The binder, a nanobody, covers a patch on a RelE/ParE family toxin from a type II toxin-antitoxin system, where a strand near the N-terminus lies alongside a helical stretch. The surface there mixes hydrophobic and charged side chains.

Target sequence: MSGTWSLELTPRVFKQLKKLDKPVARRVLDELEKLVDSEYPQSHCKALTGNYSGLWRYRVGSYRVILDIDQGKLVLLALEVGHRSTNHR

Starting nanobody: QLQLVESGGGLVQPGGSLRLSCAASGFTIEISSVAWVRQPHGKGLEYIAQITGVLDDKYYSDSVKGRFTISRDNAKNTLYLQMNSLKPEDTAMYYCAKSRFYSSGKIEYKGQGTQVTVSS

A model of the two together, with the target as the first chain:
Amino acid sequence: MSGTWSLELTPRVFKQLKKLDKPVARRVLDELEKLVDSEYPQSHCKALTGNYSGLWRYRVGSYRVILDIDQGKLVLLALEVGHRSTNHR
Amino acid sequence: QLQLVESGGGLVQPGGSLRLSCAASGFTIEISSVAWVRQPHGKGLEYIAQITGVLDDKYYSDSVKGRFTISRDNAKNTLYLQMNSLKPEDTAMYYCAKSRFYSSGKIEYKGQGTQVTVSS
Repeated sequence: MSGTWSLELTPRVFKQLKKLDKPVARRVLDELEKLVDSEYPQSHCKALTGNYSGLWRYRVGSYRVILDIDQGKLVLLALEVGHRSTNHR
Repeated sequence: QLQLVESGGGLVQPGGSLRLSCAASGFTIEISSVAWVRQPHGKGLEYIAQITGVLDDKYYSDSVKGRFTISRDNAKNTLYLQMNSLKPEDTAMYYCAKSRFYSSGKIEYKGQGTQVTVSS
């Protein structure tokens, strides 16, 4: 029961990835592809609270990706990529 | 609706050159992983060149490395394949393809193709 999830990137995430060092961006993209290909992508993510309630966090090394996970359409939408040490994020 | 329309094929002598074009619609080529694949008559698909979305990493099979160059024009939403030093073994139907994921070779969509024939 796998393989029907899709990954979408917002224009914001596209720009964020282009600003990262290429090996870092490649690792983030490779890990997102693994997440999309997994049987239960949500199980690898942490539910967020507060202003991000209803969204999810996926960690890749020192970075994290904020995701909207649409179970009905089987879509992972990447909303933000950033360094984990950023305060308030 | 997704569309990939290849053009630029034809008959060319060994040692010659051709430039293939692939007009894409229904998706943004800049953020997609796109590729050229070919199918010689009676054989399976051969994955020959890829350019990844976002990072623009390029991959070439050993059979074409050094002779073919993949590129894209993001403003025109068009993928290209410059083919130089063509050999009879390059004779095939050439397809533009969109992969499902950034790094995956899994083809999601493929155009109808353009024939390249390398012969005296």

Every structure and binding outcome here is a computer prediction, with nothing measured at the bench. The starting nanobody has no reliable modelled position on the toxin, and it serves as the best design so far until something improves on it.

## Design 1: positions 30 and 102

The binder takes two substitutions, glutamate 30 to isoleucine and tyrosine 102 to arginine, at positions with no assignable contacts. The predicted effect is negative. The binder's placement stays uncertain, so contacts cannot explain the loss, and the pair is dropped.

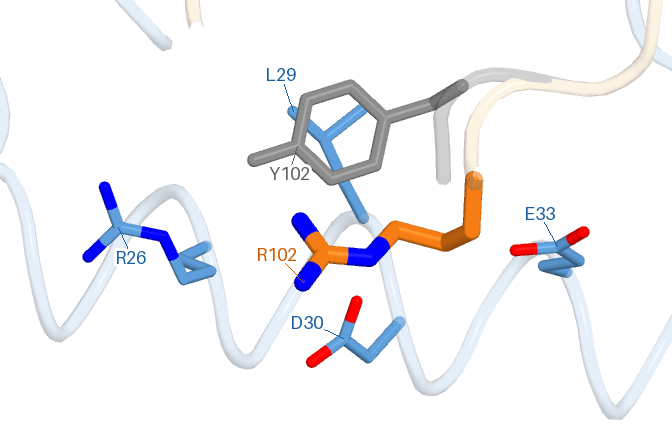
Tyrosine 102 to arginine, with the old side chain in gray, the new one in orange, and target Arg26, Leu29, Asp30 and Glu33 in blue. In every panel, a dashed line is a polar contact in that particular model; a bond that most other predictions lack is treated as absent in the text.

## Design 2: positions 30 and 55

This design changes glutamate 30 to leucine and leucine 55 to glutamate, again with no dependable starting contacts. The pair is predicted to be deleterious. There is still no trustworthy binding geometry, and neither substitution can be blamed individually.

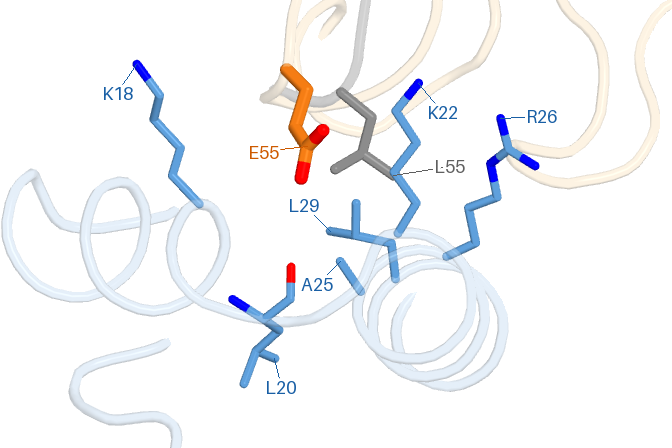
Leucine 55 to glutamate, shown with target Lys18, Lys22, Ala25, Arg26 and Leu29.

## Design 3: position 57

The only substitution is aspartate 57 to arginine, and what the aspartate touches is unknown. The charge reversal is predicted to be neutral. The complex remains poorly defined, and the starting sequence stays in place.

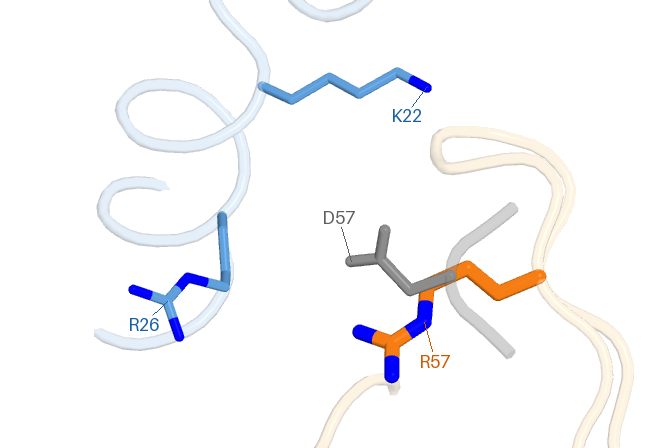
Aspartate 57 to arginine, with target Lys22 and Arg26.

## Design 4: position 31

Next comes isoleucine 31 to methionine, at another position without identifiable partners. The predicted effect is positive, and this becomes the best design so far.

The binder now has a credible position, with its Met31 resting against target Leu9 and Phe14. A flexible, unbranched hydrophobic side chain plausibly helps this version of the binder settle where the target's strand meets its helix.

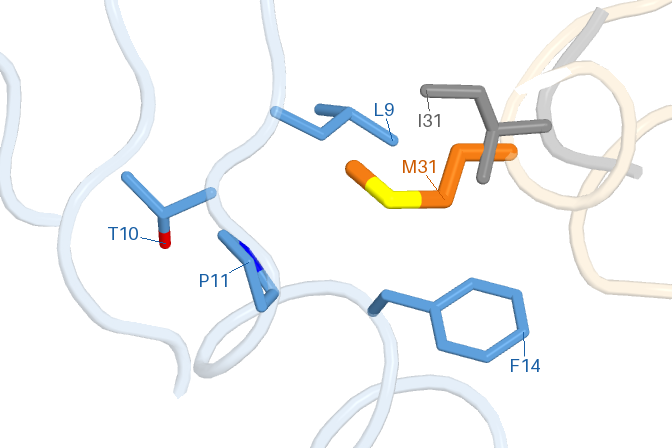
Isoleucine 31 to methionine, with target Leu9, Thr10, Pro11 and Phe14.

## Design 5: position 57

With Met31 carried forward, binder Asp57 forms a salt bridge with target Arg26. Changing aspartate 57 to glutamate is predicted to be neutral, so aspartate stays. Glutamate makes the same bridge, which suggests that the long, mobile arginine can meet a carboxylate at either length.

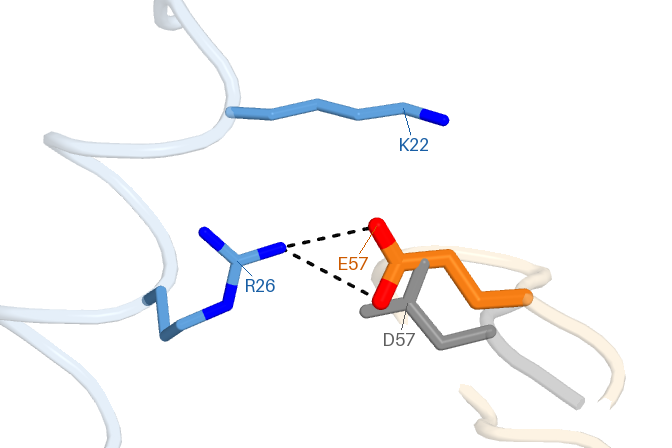
Aspartate 57 to glutamate, shown with target Lys22 and Arg26.

## Design 6: position 30

Binder Glu30 lies against target Phe14, and the substitution is glutamate 30 to phenylalanine. It is predicted to be deleterious and is discarded.

Pairing two aromatic rings sounds attractive, yet the binder loses its well-defined placement. The ring may be hard to accommodate in this version of the interface, but there are no reliable new contacts to check that against.

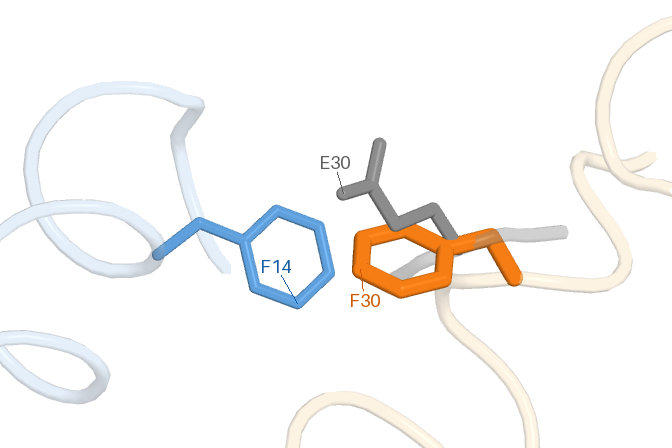
Glutamate 30 to phenylalanine, with target Phe14.

## Design 7: positions 30 and 31

Here glutamate 30 to valine is combined with methionine 31 to leucine. Both original residues touch target Phe14, and the methionine also reaches target Leu9. The predicted effect is negative.

Once more the binder cannot be placed with confidence. Reshaping both neighbors may disturb the fit around target Phe14, although their separate effects are unknown. The binder keeps Glu30 and Met31.

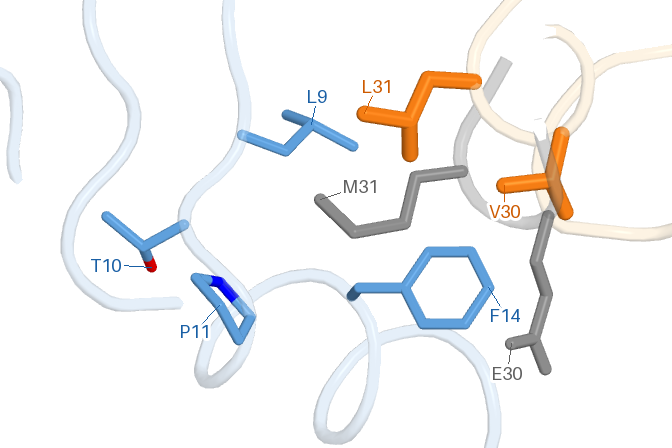
Methionine 31 to leucine and glutamate 30 to valine, with target Leu9, Thr10, Pro11 and Phe14.

## Design 8: position 102

Tyrosine 102 to arginine replaces a ring that sits against target Arg26 and Leu29. The substitution is predicted to be beneficial and is carried forward.

Binder Arg102 lies against target Glu33 and makes a backbone hydrogen bond to it. An acidic neighbor probably suits arginine well enough to offset the like charge of nearby target Lys34. The same substitution was part of the losing pair in design 1, where the binder had isoleucine at both 30 and 31, so context appears to matter.

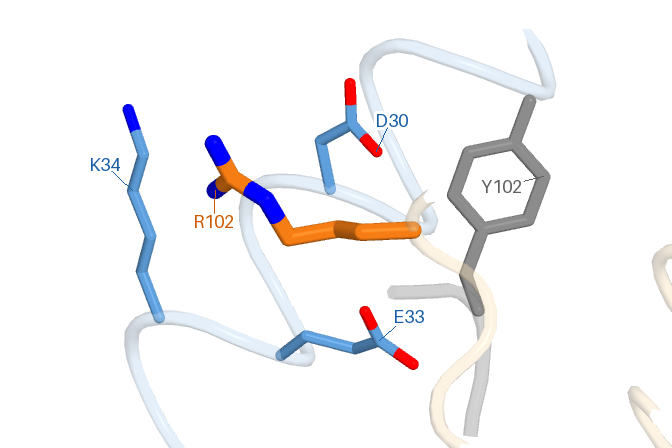
Tyrosine 102 to arginine, with the old binder overlaid on the new pose, near target Asp30, Glu33 and Lys34.

## Design 9: position 108

Glutamate 108 to aspartate shortens a side chain that has no consistent contact with the target. The predicted effect is negative, and glutamate is retained. Aspartate finds no lasting partner either, so the contacts leave this result unexplained.

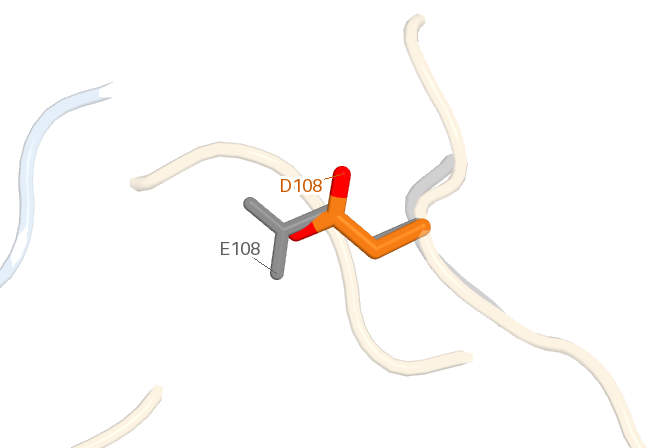
Glutamate 108 to aspartate, with the old binder overlaid on the new pose and no target residue close enough to draw.

## Design 10: positions 52 and 103

This design pairs threonine 52 to asparagine with serine 103 to glutamine. Neither original residue engages the target consistently. The predicted effect is strongly positive, and both substitutions enter the best design so far.

Binder Asn52 only grazes target Leu29, Gln103 has no stable partner, and binder Leu55 loses its contact with that same leucine. These changes do not account for such a large gain. The substitutions might favor loop conformations suited to binding, but that is conjecture, and neither can take the credit alone.

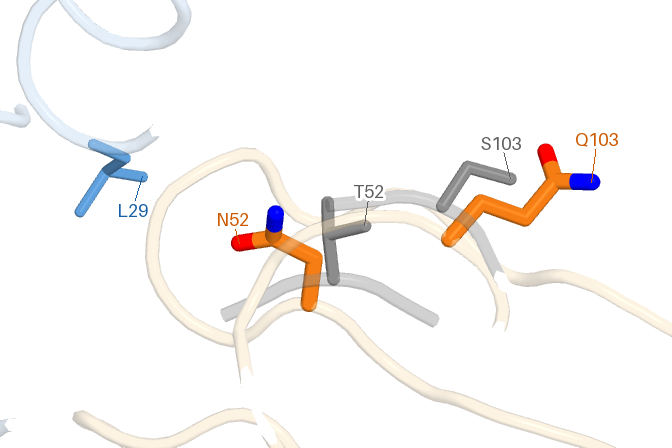
Threonine 52 to asparagine and serine 103 to glutamine, with target Leu29.

## Design 11: position 56

Binder Asp56 makes a salt bridge with target Lys18. Changing aspartate 56 to glutamate is predicted to be neutral, and it is not adopted. The bridge survives, although binder Val54 loses its backbone hydrogen bond to the same lysine. Keeping the charge seems to matter more here than the exact reach.

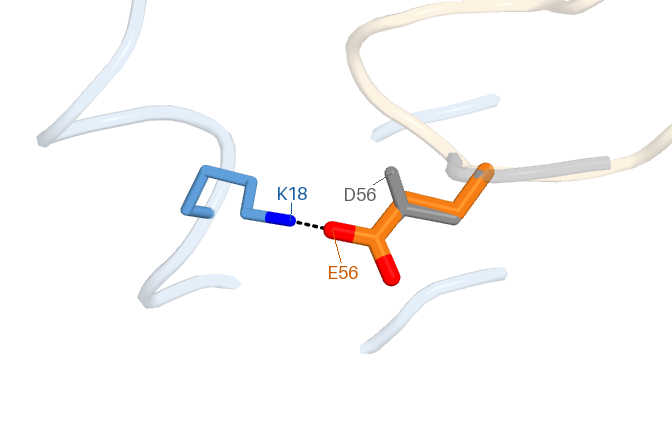
Aspartate 56 to glutamate, with target Lys18.

## Design 12: positions 56 and 100

The substitutions are aspartate 56 to tyrosine and arginine 100 to lysine. The aspartate pairs with target Lys18, while the arginine hydrogen bonds to the backbone of target Trp5, leans on Glu33 and forms a salt bridge with Asp37. Together the changes are predicted to be deleterious, and neither is kept.

Binder Tyr56 hydrogen bonds to target Lys18, and binder Lys100 merely rests against target Ser6. The whole binder shifts, bringing its Leu55 and Arg102 against target Leu29, and its Arg102 against target Glu33. Meanwhile its Met31 leaves target Thr10, and its Val54 and Leu55 lose backbone hydrogen bonds to target Lys18 and Lys22. The new packing probably cannot repay the lost salt bridges and hydrogen bonds.

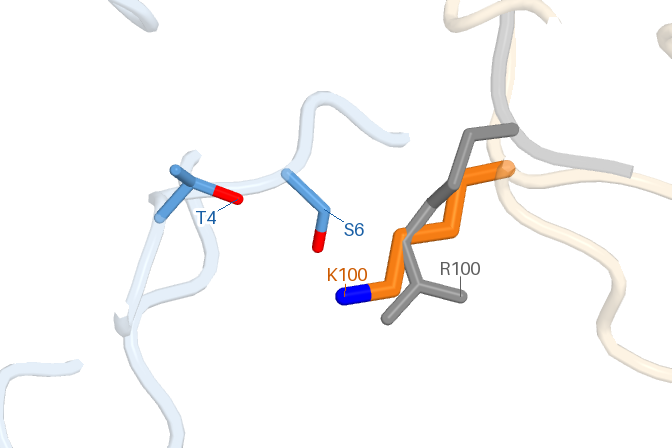
Arginine 100 to lysine, with the old binder overlaid on the new pose, near target Thr4 and Ser6.

## Design 13: positions 100 and 108

Arginine 100 to histidine comes with glutamate 108 to valine. The arginine engages target Trp5, Glu33 and Asp37, and the glutamate by now touches target Ser6. The predicted effect is negative, so both originals stay.

Binder His100 keeps only the contact with target Glu33, while Val108 still meets target Ser6. New salt bridges join binder Lys98 to target Glu8 and binder Lys106 to target Asp37, apparently without compensating. Histidine likely lacks the reach to link strand and helix as arginine does, though the valine may share responsibility.

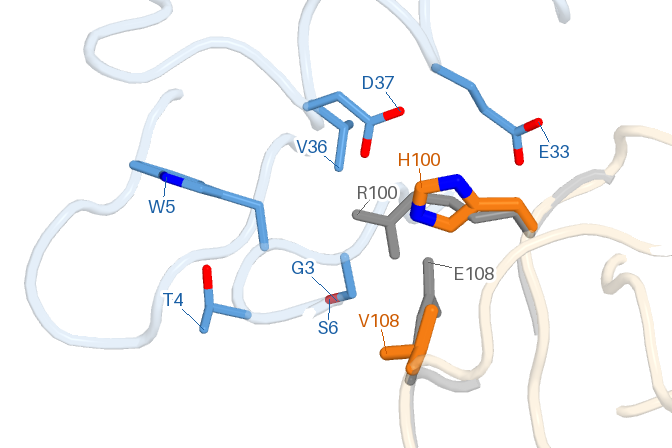
Arginine 100 to histidine and glutamate 108 to valine, with target residues including Trp5, Ser6, Glu33 and Asp37.

## Design 14: positions 57 and 58

This design joins aspartate 57 to glutamate with lysine 58 to isoleucine. The aspartate bridges to target Arg26, and the lysine has no regular target partner. The combination is predicted to be beneficial and becomes the best design so far.

Binder Glu57 keeps the salt bridge, and Ile58 makes no persistent contact. Since glutamate alone was neutral in design 5, the isoleucine may be contributing, perhaps through its preference for strand geometry or by removing a positive charge near a basic target surface. It is not tested alone, however, and the background has changed.

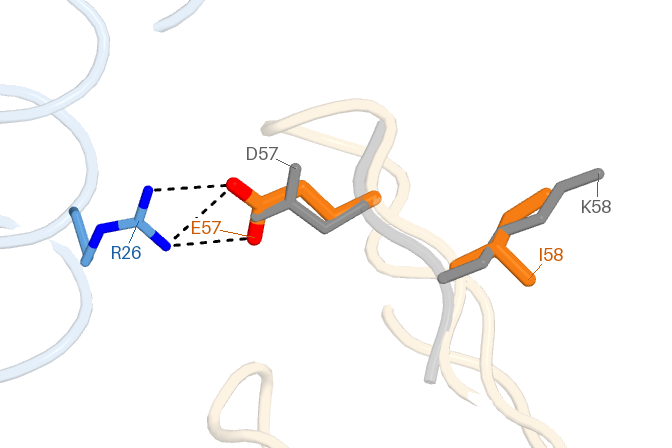
Aspartate 57 to glutamate and lysine 58 to isoleucine, with target Arg26.

## Design 15: positions 56 and 108

Aspartate 56 to arginine is tried alongside glutamate 108 to proline. The aspartate pairs with target Lys18. The glutamate now sits against target Ser6 and hydrogen bonds to both that serine and the backbone of target Leu7. The predicted effect is negative, and the pair is rejected.

Binder Arg56 puts a positive charge beside target Lys18, and Pro108 just brushes target Thr4. Binder Val54 loses its backbone hydrogen bond to the lysine, and binder Lys106 leaves the threonine. Charge repulsion and lost hydrogen bonds probably outweigh what binder Arg102 gains, namely packing against target Asp30 and Glu33 and a salt bridge with Asp37.

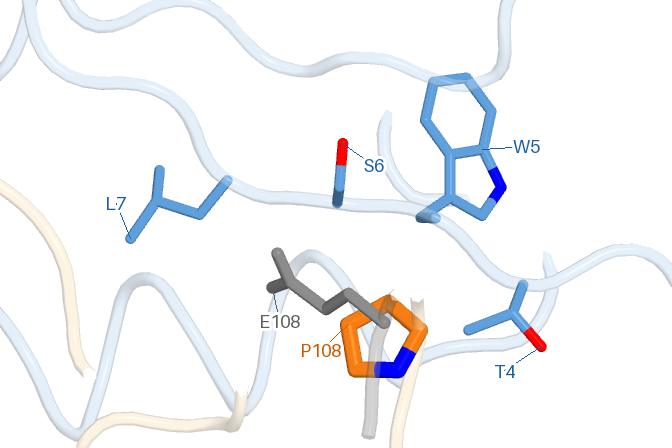
Glutamate 108 to proline, with target Thr4, Trp5, Ser6 and Leu7.

## Design 16: position 31

Methionine 31 to isoleucine restores the starting residue at a position that now touches target Thr10, Pro11 and Phe14. The reversion is predicted to be neutral, and methionine stays.

Isoleucine covers the same residues, and binder Leu55 regains contact with target Leu29. The advantage of methionine in design 4 therefore seems to depend on background: with the rest of the interface established, either side chain serves.

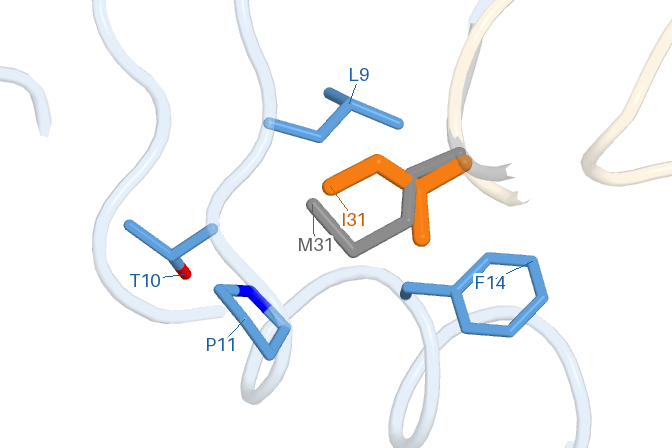
Methionine 31 to isoleucine, with target Leu9, Thr10, Pro11 and Phe14.

## Design 17: position 30

Glutamate 30 to tyrosine replaces a side chain lying against target Phe14. The change is predicted to be neutral and is not kept.

Tyrosine touches the same phenylalanine, so an aromatic ring can fit here without offering an advantage. The contrast with design 6 could reflect either the polar hydroxyl or a more settled interface.

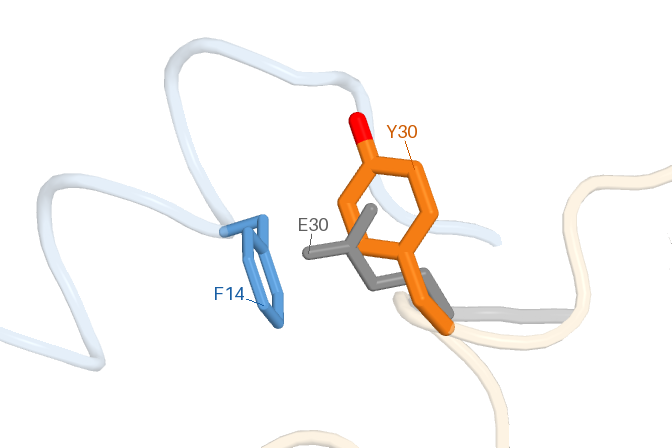
Glutamate 30 to tyrosine, with target Phe14.

## The overall best design

Design 14 is the best of the series, with far better predicted binding than the start and a confidently modelled interface. It carries isoleucine 31 to methionine, threonine 52 to asparagine, aspartate 57 to glutamate, lysine 58 to isoleucine, tyrosine 102 to arginine and serine 103 to glutamine.

Final nanobody: QLQLVESGGGLVQPGGSLRLSCAASGFTIEMSSVAWVRQPHGKGLEYIAQINGVLDEIYYSDSVKGRFTISRDNAKNTLYLQMNSLKPEDTAMYYCAKSRFRQSGKIEYKGQGTQVTVSS

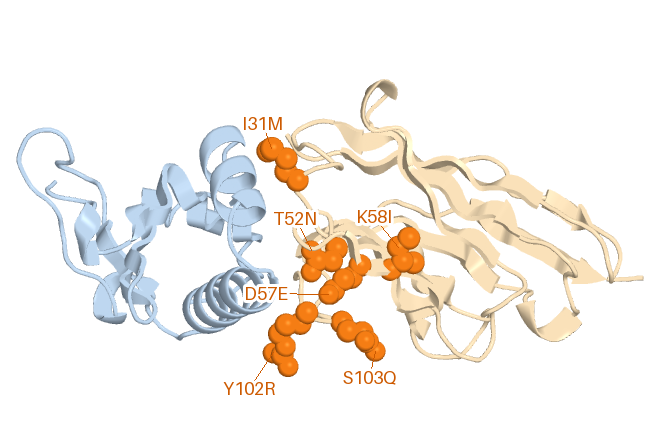
The whole final complex, with the target in pale blue, the binder in pale orange and the side chains that differ from the start as orange spheres.

The predictions favor a binder that covers the target's hydrophobic center and matches the charges around it. In the center, methionine at binder position 31 (or isoleucine, in the mature interface) meets target Thr10, Pro11 and Phe14. Binder Val54 covers target Phe14, Leu17 and Leu29, and binder Phe101 covers target Leu7, Leu9 and Leu29, though neither position is varied here.

Around that center, the predictions favor an acid of either length at binder positions 56 and 57, facing target Lys18 and Arg26. They also favor arginine at 100 to link the target's Trp5 backbone with its Asp37, arginine at 102 beside target Glu33, and glutamate at 108 to hydrogen bond with target Ser6 and Leu7. Binder Asn52 with Gln103, and Ile58 with Glu57, are best kept as pairs, since their predicted gains are seen only together.

The changes to avoid, on these predictions, are shortening binder Glu108 and putting a purely hydrophobic residue at position 30. Removing the acid at 56 or the arginine at 100 also looks unfavorable, although that evidence, like most of the evidence against hydrophobic residues at 30, comes from paired substitutions.